Shaping a minibinder against a cupin domain-containing protein

The surface our binder covers is a stretch of beta strands, with a short helical segment and loops alongside, on a cupin domain-containing protein from Actinomycetes. Much of it is hydrophobic, with charged and polar side chains scattered through it.

The target sequence is: MEILPEGNKDYVYGGRFTGTVQLEMIIEAATESLADVPNLGAVDVARIHHKDGAVTHWHTHPGGQILTLAAGVGRVGSDEGTTTGILPGTVIRTEPNERHWHGADEGSDCVWHSVVWGVTDWSDDNPLEGK

We start from this helical minibinder of 67 residues: SNVMQLEKLTDDQKTRIFRPIARMMLEDGSSKEDALDIVAKILRSIIKSPEGYERARSVFEEVLREL

Structure prediction before any mutation:
Amino acid sequence: MEILPEGNKDYVYGGRFTGTVQLEMIIEAATESLADVPNLGAVDVARIHHKDGAVTHWHTHPGGQILTLAAGVGRVGSDEGTTTGILPGTVIRTEPNERHWHGADEGSDCVWHSVVWGVTDWSDDNPLEGK
Amino acid sequence: SNVMQLEKLTDDQKTRIFRPIARMMLEDGSSKEDALDIVAKILRSIIKSPEGYERARSVFEEVLREL
Repeated sequence: MEILPEGNKDYVYGGRFTGTVQLEMIIEAATESLADVPNLGAVDVARIHHKDGAVTHWHTHPGGQILTLAAGVGRVGSDEGTTTGILPGTVIRTEPNERHWHGADEGSDCVWHSVVWGVTDWSDDNPLEGK
Repeated sequence: SNVMQLEKLTDDQKTRIFRPIARMMLEDGSSKEDALDIVAKILRSIIKSPEGYERARSVFEEVLREL
């Protein structure tokens, strides 16, 4: 396992996180071993490391997202509100096109396992500001 | 709509997706039993057909057994 120290992946996503987030792509489109799986190019599987309360910006996924907390303490939010203190083993499923965000709880680190279907539609909105 | 439409994939295609996911879960501290429990809950939520669910679950079990 290699933890990428800085977000070269930020150039792919355009700085869609608050603070320090390291994304490890586990399944990515166009890998040679998966080239014959239909629609795989629309699916991302990632290990996401959040440091010191870092979270994503608000976003949606056309096919939804499945998040499993693997380590640390997490938080997630939707238009219905914020849930904090999330512990490892918790599974979150967002609906198609449901606006949401996720990351580490305040003052914590965490690791999410993420499965996303469809191209992410990012907002510029930082969920931690103006609230 | 189903994430990835898993139930329509062949067992070999499912294995190619499941193996790196299983490896990630085990590397990050899940026991095989816990990994299966988590993935089974996910599969139940996204696969409506009982036959499709049982098939996908069985493939993931085999992946775990090989690791």

Every structure and effect here comes from a computed model of the interface, and nothing is measured. Each trial alters the working design, the best so far, and is compared with it.

We begin with K41→R, in the binder's third helix, which is predicted to boost binding. The lysine has no lasting contact with the target, whereas the arginine hydrogen-bonds to the backbone of target G89. Its longer reach and broad guanidinium group probably make that bond easier to form. R41 enters the working design.

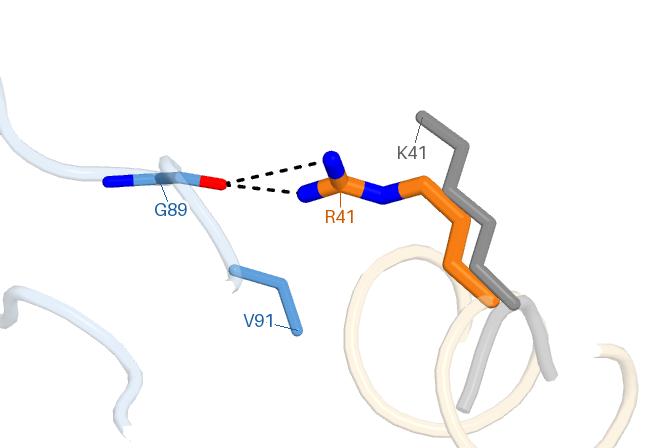
K41→R is shown near target G89 and V91, with the old side chain gray, the new one orange and target residues blue. These views use one predicted model apiece and draw its polar contacts as dashes; a bond that most other predictions lack is treated as absent in the text.

Further along that helix, I46→L leaves predicted binding about level. Isoleucine only grazes target I66 and R93, while leucine rests against R93 and W117. The closer contact brings no evident gain, so I46 stays.

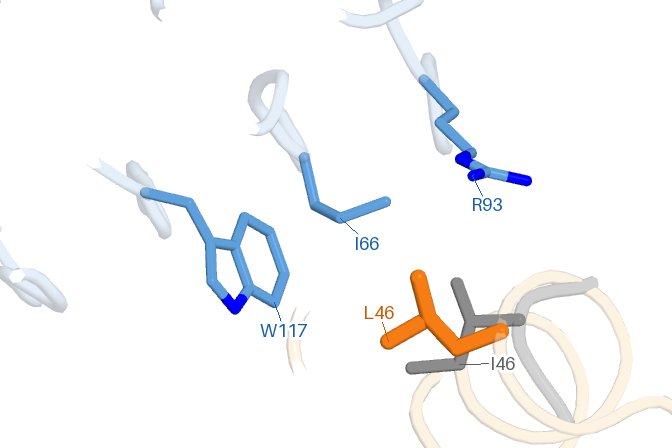
I46→L is shown with target I66, R93 and W117.

The combination N2→M + D28→N + R41→M is strongly disfavored by the calculation, which finds no reliable placement for the binder. D28, in the second helix, makes a salt bridge with target R47 and a hydrogen bond to H113, and asparagine lacks the charge for that bridge. Methionine at 41 cannot keep the bond to target G89, while binder N2 had only brushed the surface. We cannot divide the blame among these changes.

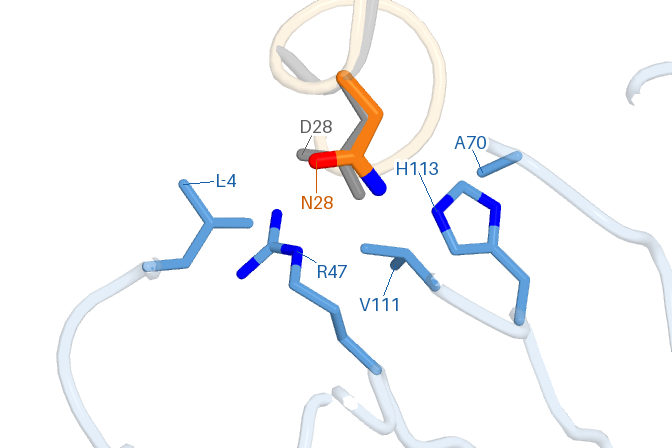
D28→N, laid onto the earlier pose, is shown with target R47, V111 and H113.

The calculation favors E27→R, a charge reversal in the second helix. The glutamate forms a salt bridge with target R47; the arginine pairs with target E24 instead and lies against R47. Arginines can stack despite their like charge, especially with an acid nearby, which may explain the gain. We carry R27 forward.

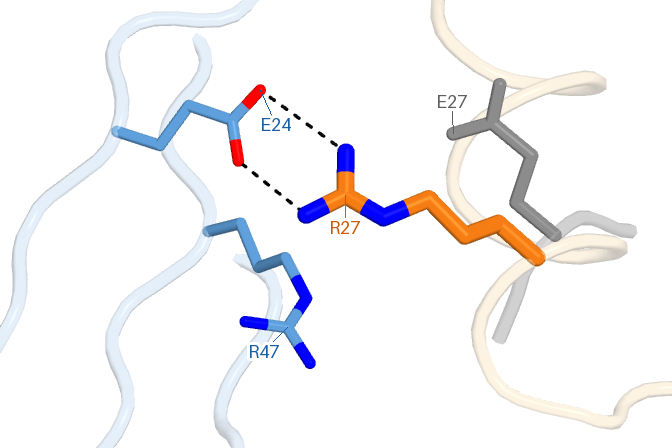
E27→R is shown with target E24 and R47.

L9→A + R41→M + I42→V is predicted to diminish binding sharply, and the docking becomes uncertain. The binder's loop residue L9 lies on target V37 and P38, and I42 on target I66 and V91. Shortening both plausibly thins the hydrophobic contact, and the bond from R41 goes too, but no single cause is isolated.

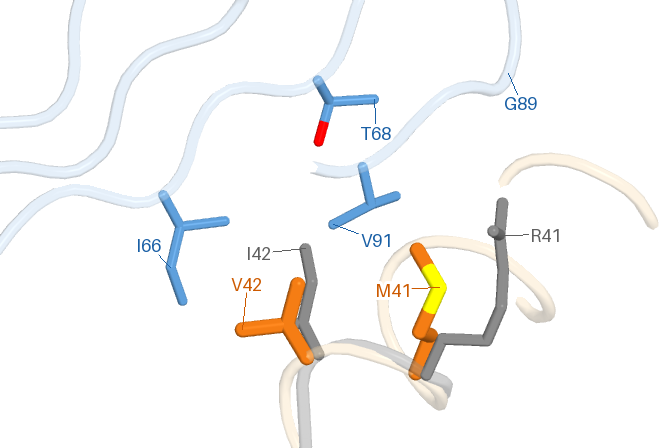
I42→V and R41→M, laid onto the earlier pose, are shown with target I66, T68, G89 and V91.

P20→I is heavily disfavored by the calculation. This proline sits within the second helix, against target I27, and without it the model cannot settle on an arrangement. Isoleucine is hydrophobic too, so the ring's compact shape or its effect on the helix may be what matters.

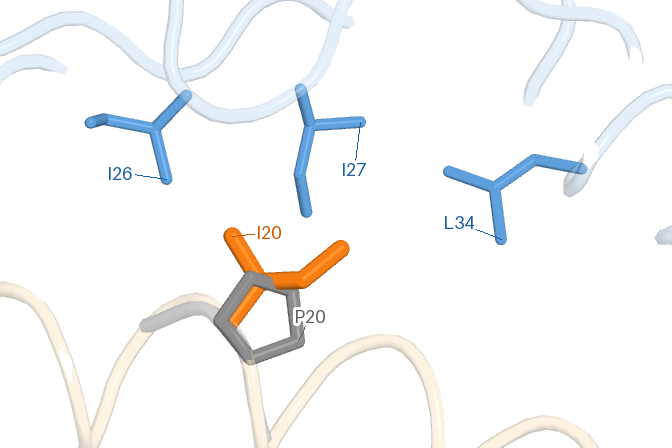
P20→I, laid onto the earlier pose, is shown with target I26, I27 and L34.

With V3→A + M4→H + P50→E, predicted binding hardly moves. V3 and M4, in the first helix, both lean on target W117, and neither replacement holds a contact. Position 50, in the fourth helix, has none before or after. The packing on W117 seems dispensable here, and the working design stands.

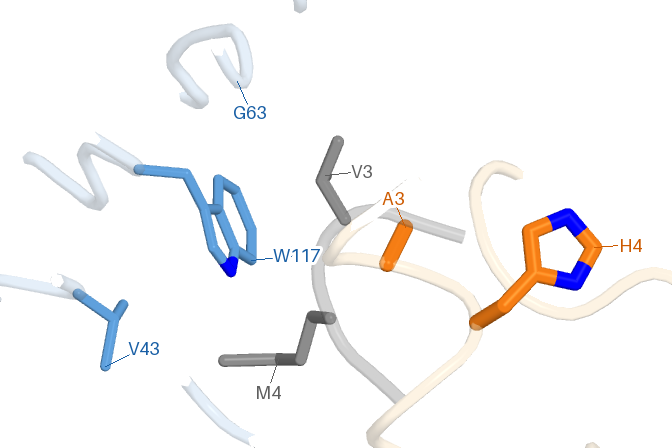
V3→A and M4→H are shown with target V43, G63 and W117.

Q5→G + D12→E + R27→E is predicted to diminish binding. Glycine gives up the hydrogen bond from binder Q5 to target N39, position 12 stays out of contact, and position 27 returns from target E24 to its bridge with R47. Packing on target P38, I27 and H113 also slips elsewhere. The result fits the earlier preference for R27, though the other changes may contribute.

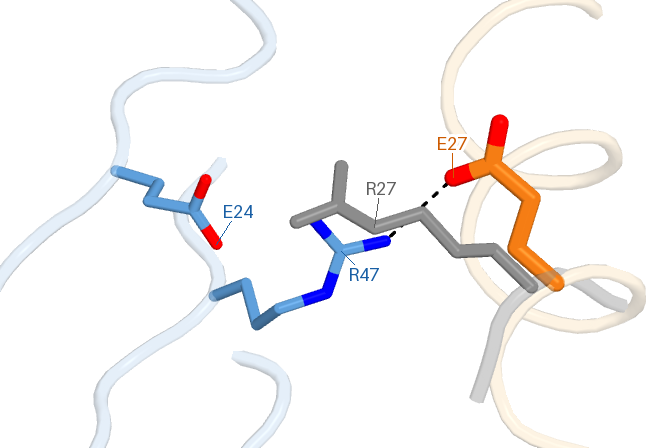
R27→E is shown with target E24 and R47.

The calculation is essentially indifferent to L6→I in the first helix. Neither side chain holds on to the target, and although binder I17 loses its contact with target L40, there is no evident cost. We keep L6.

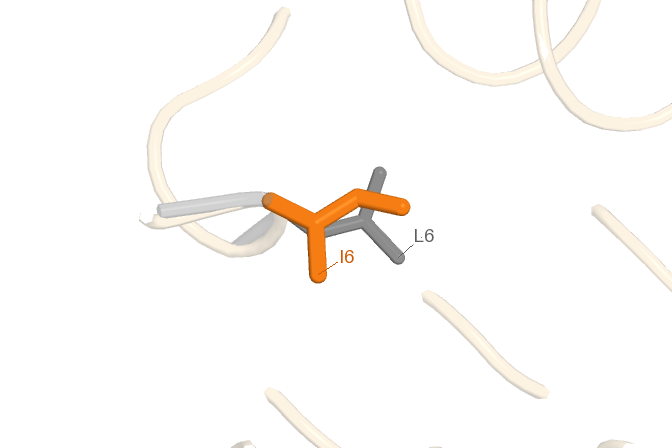
L6→I is shown, with no target residue close enough to draw.

L9→F + I21→A + D28→Y is predicted to diminish binding severely, leaving no trustworthy complex. Binder I21, in the second helix, sits on target I27 and V45, which alanine would struggle to reach. Phenylalanine adds bulk beside target V37 and P38, and tyrosine removes the charge facing R47. Any of these could be responsible.

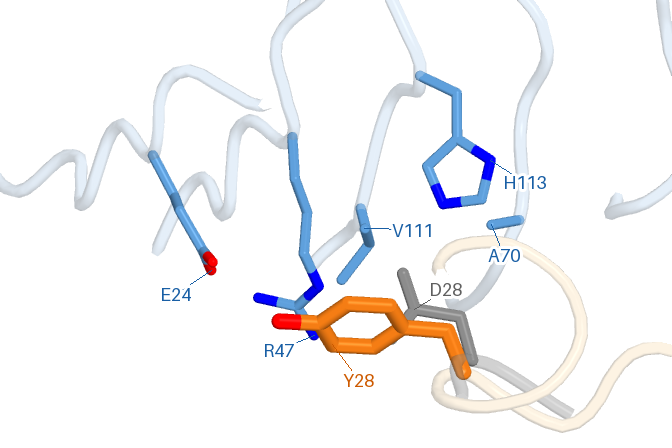
D28→Y, laid onto the earlier pose, is shown with target E24, R47 and H113.

The calculation strongly disfavors I42→E and no longer places the binder with any certainty. Isoleucine covers target I66 and V91. A carboxylate there would have to shed water to lie on hydrocarbon, a likely reason for the loss.

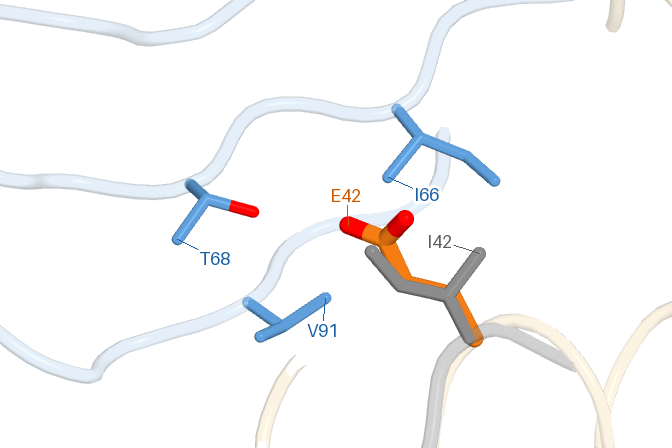
I42→E, laid onto the earlier pose, is shown with target I66, T68 and V91.

Q13→M, early in the second helix, is also predicted to diminish binding greatly, with the binder's position left in doubt. Glutamine rests on target V37, and methionine would seem a reasonable partner for a valine. The contacts do not explain this result.

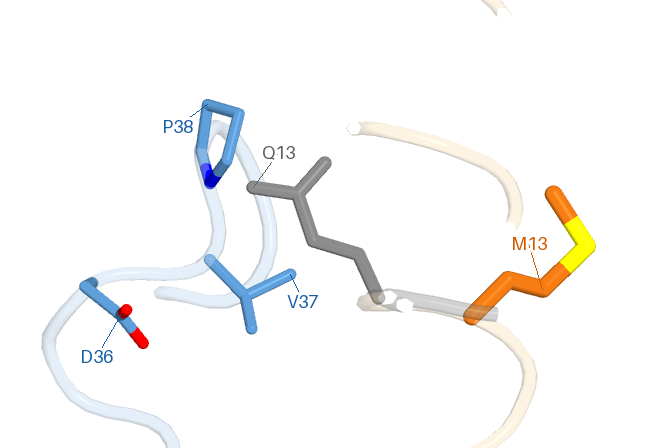
Q13→M, laid onto the earlier pose, is shown with target D36, V37 and P38.

N2→S + M4→H + I17→L is predicted to boost binding. Serine settles against target G63, where asparagine had no stable contact, and binder V3 gains a backbone-to-backbone hydrogen bond with G63. Histidine leaves target W117 and skims R93 and E95. In the second helix, L17 trades packing on target L40 for light touches on I27, L34, V43 and V45. Binder L9 shifts from target V37 and P38 onto L40, and binder I21 loses target I27. A better-seated N-terminus may account for the gain, but the credit belongs to the set, and all three changes join the working design.

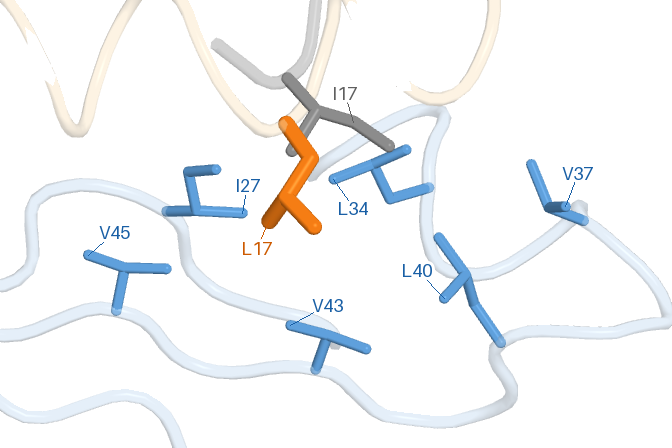
I17→L is shown with target I27, L34, L40, V43 and V45.

Predicted binding is greatly diminished by M25→G, and no dependable complex emerges. The methionine lies against target H113. Glycine removes that side chain and tends to loosen helices, so both the contact and the second helix may suffer.

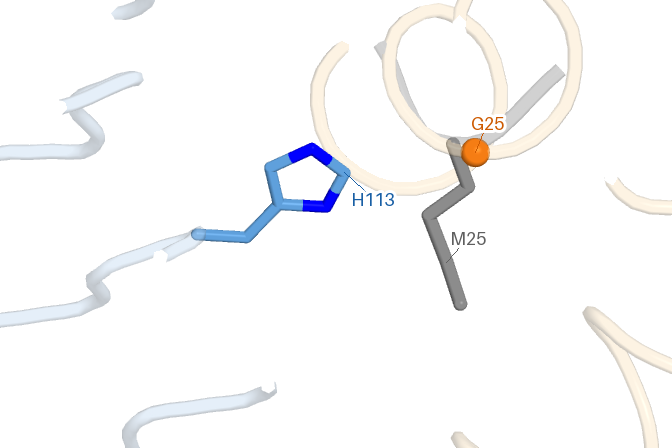
M25→G, laid onto the earlier pose, is shown with target H113.

L9→F + M24→F + I42→F is strongly disfavored by the calculation, and the docking is again unresolved. Binder M24, in the second helix, fits among target I26, V45, R47 and H113, while L9 rests on target L40 and I42 on I66 and V91. Rigid rings may crowd these sites, though we cannot say which suffers.

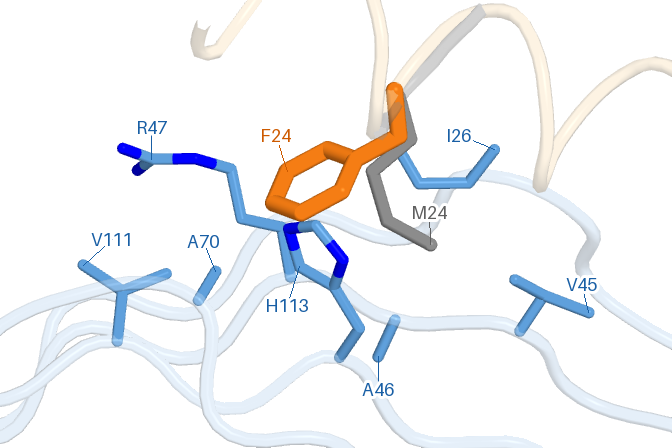
M24→F, laid onto the earlier pose, is shown with target I26, V45, R47 and H113.

On its own, M24→Q is predicted to diminish binding steeply, with no convincing placement. Glutamine is close to methionine in length, but would bring a polar amide against target I26 and V45. The site appears to need a nonpolar side chain as well as a suitable size.

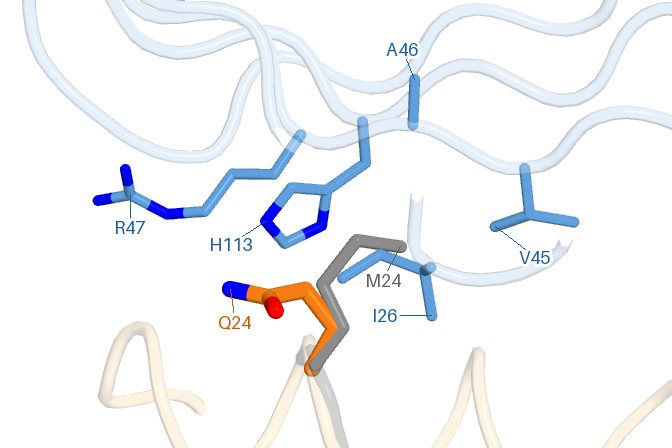
M24→Q, laid onto the earlier pose, is shown with target I26, V45, R47 and H113.

The calculation weighs heavily against D28→L, for which it finds no secure arrangement. Leucine can make neither the salt bridge to target R47 nor the hydrogen bond to H113. This lone change suggests that the carboxylate matters, consistent with the combinations that put asparagine or tyrosine here.

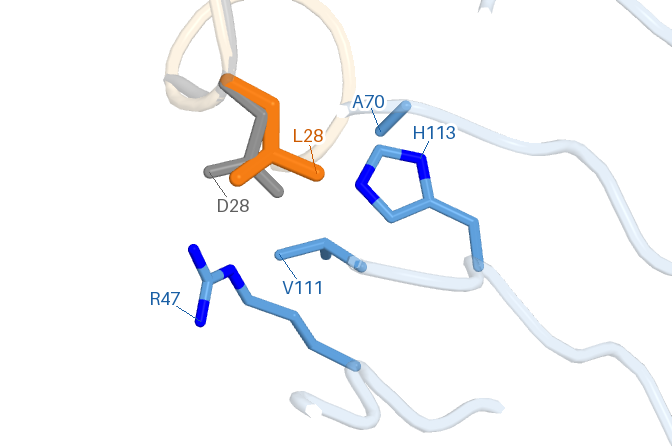
D28→L, laid onto the earlier pose, is shown with target R47, A70, V111 and H113.

P20→D is predicted to diminish binding drastically, and the modelled fit becomes unreliable. Aspartate puts a charge where proline meets target I27. Since isoleucine also fares badly, charge is unlikely to be the whole explanation, and proline's own geometry probably counts.

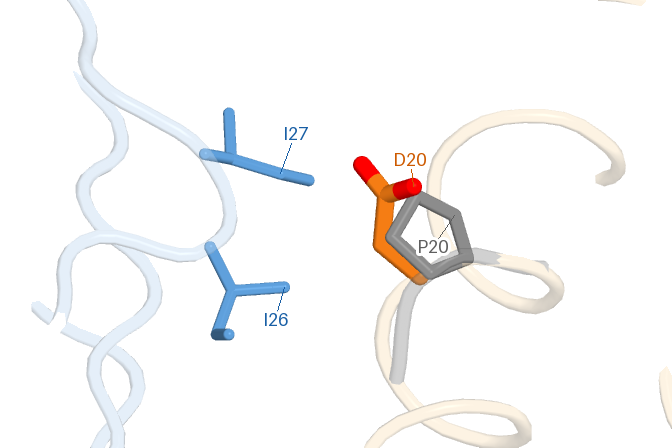
P20→D, laid onto the earlier pose, is shown with target I26 and I27.

The best design overall therefore carries N2→S + M4→H + I17→L + E27→R + K41→R. The calculation strongly favors it over the start and models its interface with confidence.

Its sequence is: SSVHQLEKLTDDQKTRLFRPIARMMLRDGSSKEDALDIVARILRSIIKSPEGYERARSVFEEVLREL

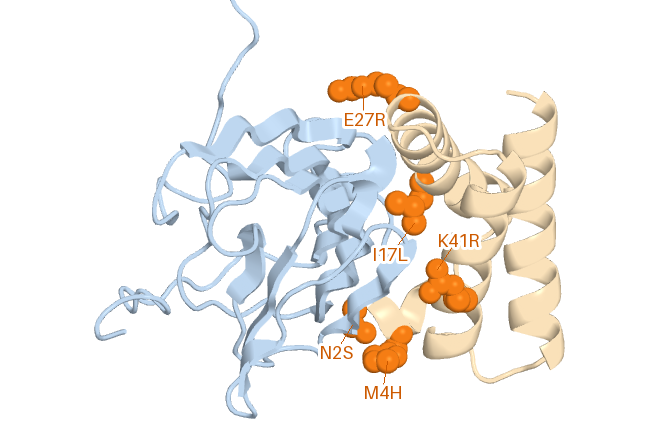
The final complex is shown with the target pale blue, the binder pale orange and the side chains that differ from the start as orange spheres.

So what does this target want? The predictions favor a second helix that offers proline at 20 to target I27, methionine at 24 to the site around I26 and V45, and methionine at 25 to H113. Beside these, they favor aspartate at 28 for target R47 and H113, and arginine over glutamate at 27, facing target E24. From the third helix, they favor isoleucine at 42 over target I66 and V91, and arginine at 41 reaching the backbone of G89. Glutamine at 13 is preferred to methionine, for reasons that remain unclear.

The evidence for binder S2, H4 and L17, and for keeping L9 and I21, comes only from combined changes, while positions 6 and 46 tolerate a swap between leucine and isoleucine. The predictions argue against polar or charged groups on the hydrophobic contacts, against removing the acid at 28, the proline at 20 or the side chain at 25, and, less certainly, against aromatic bulk where aliphatic side chains already fit.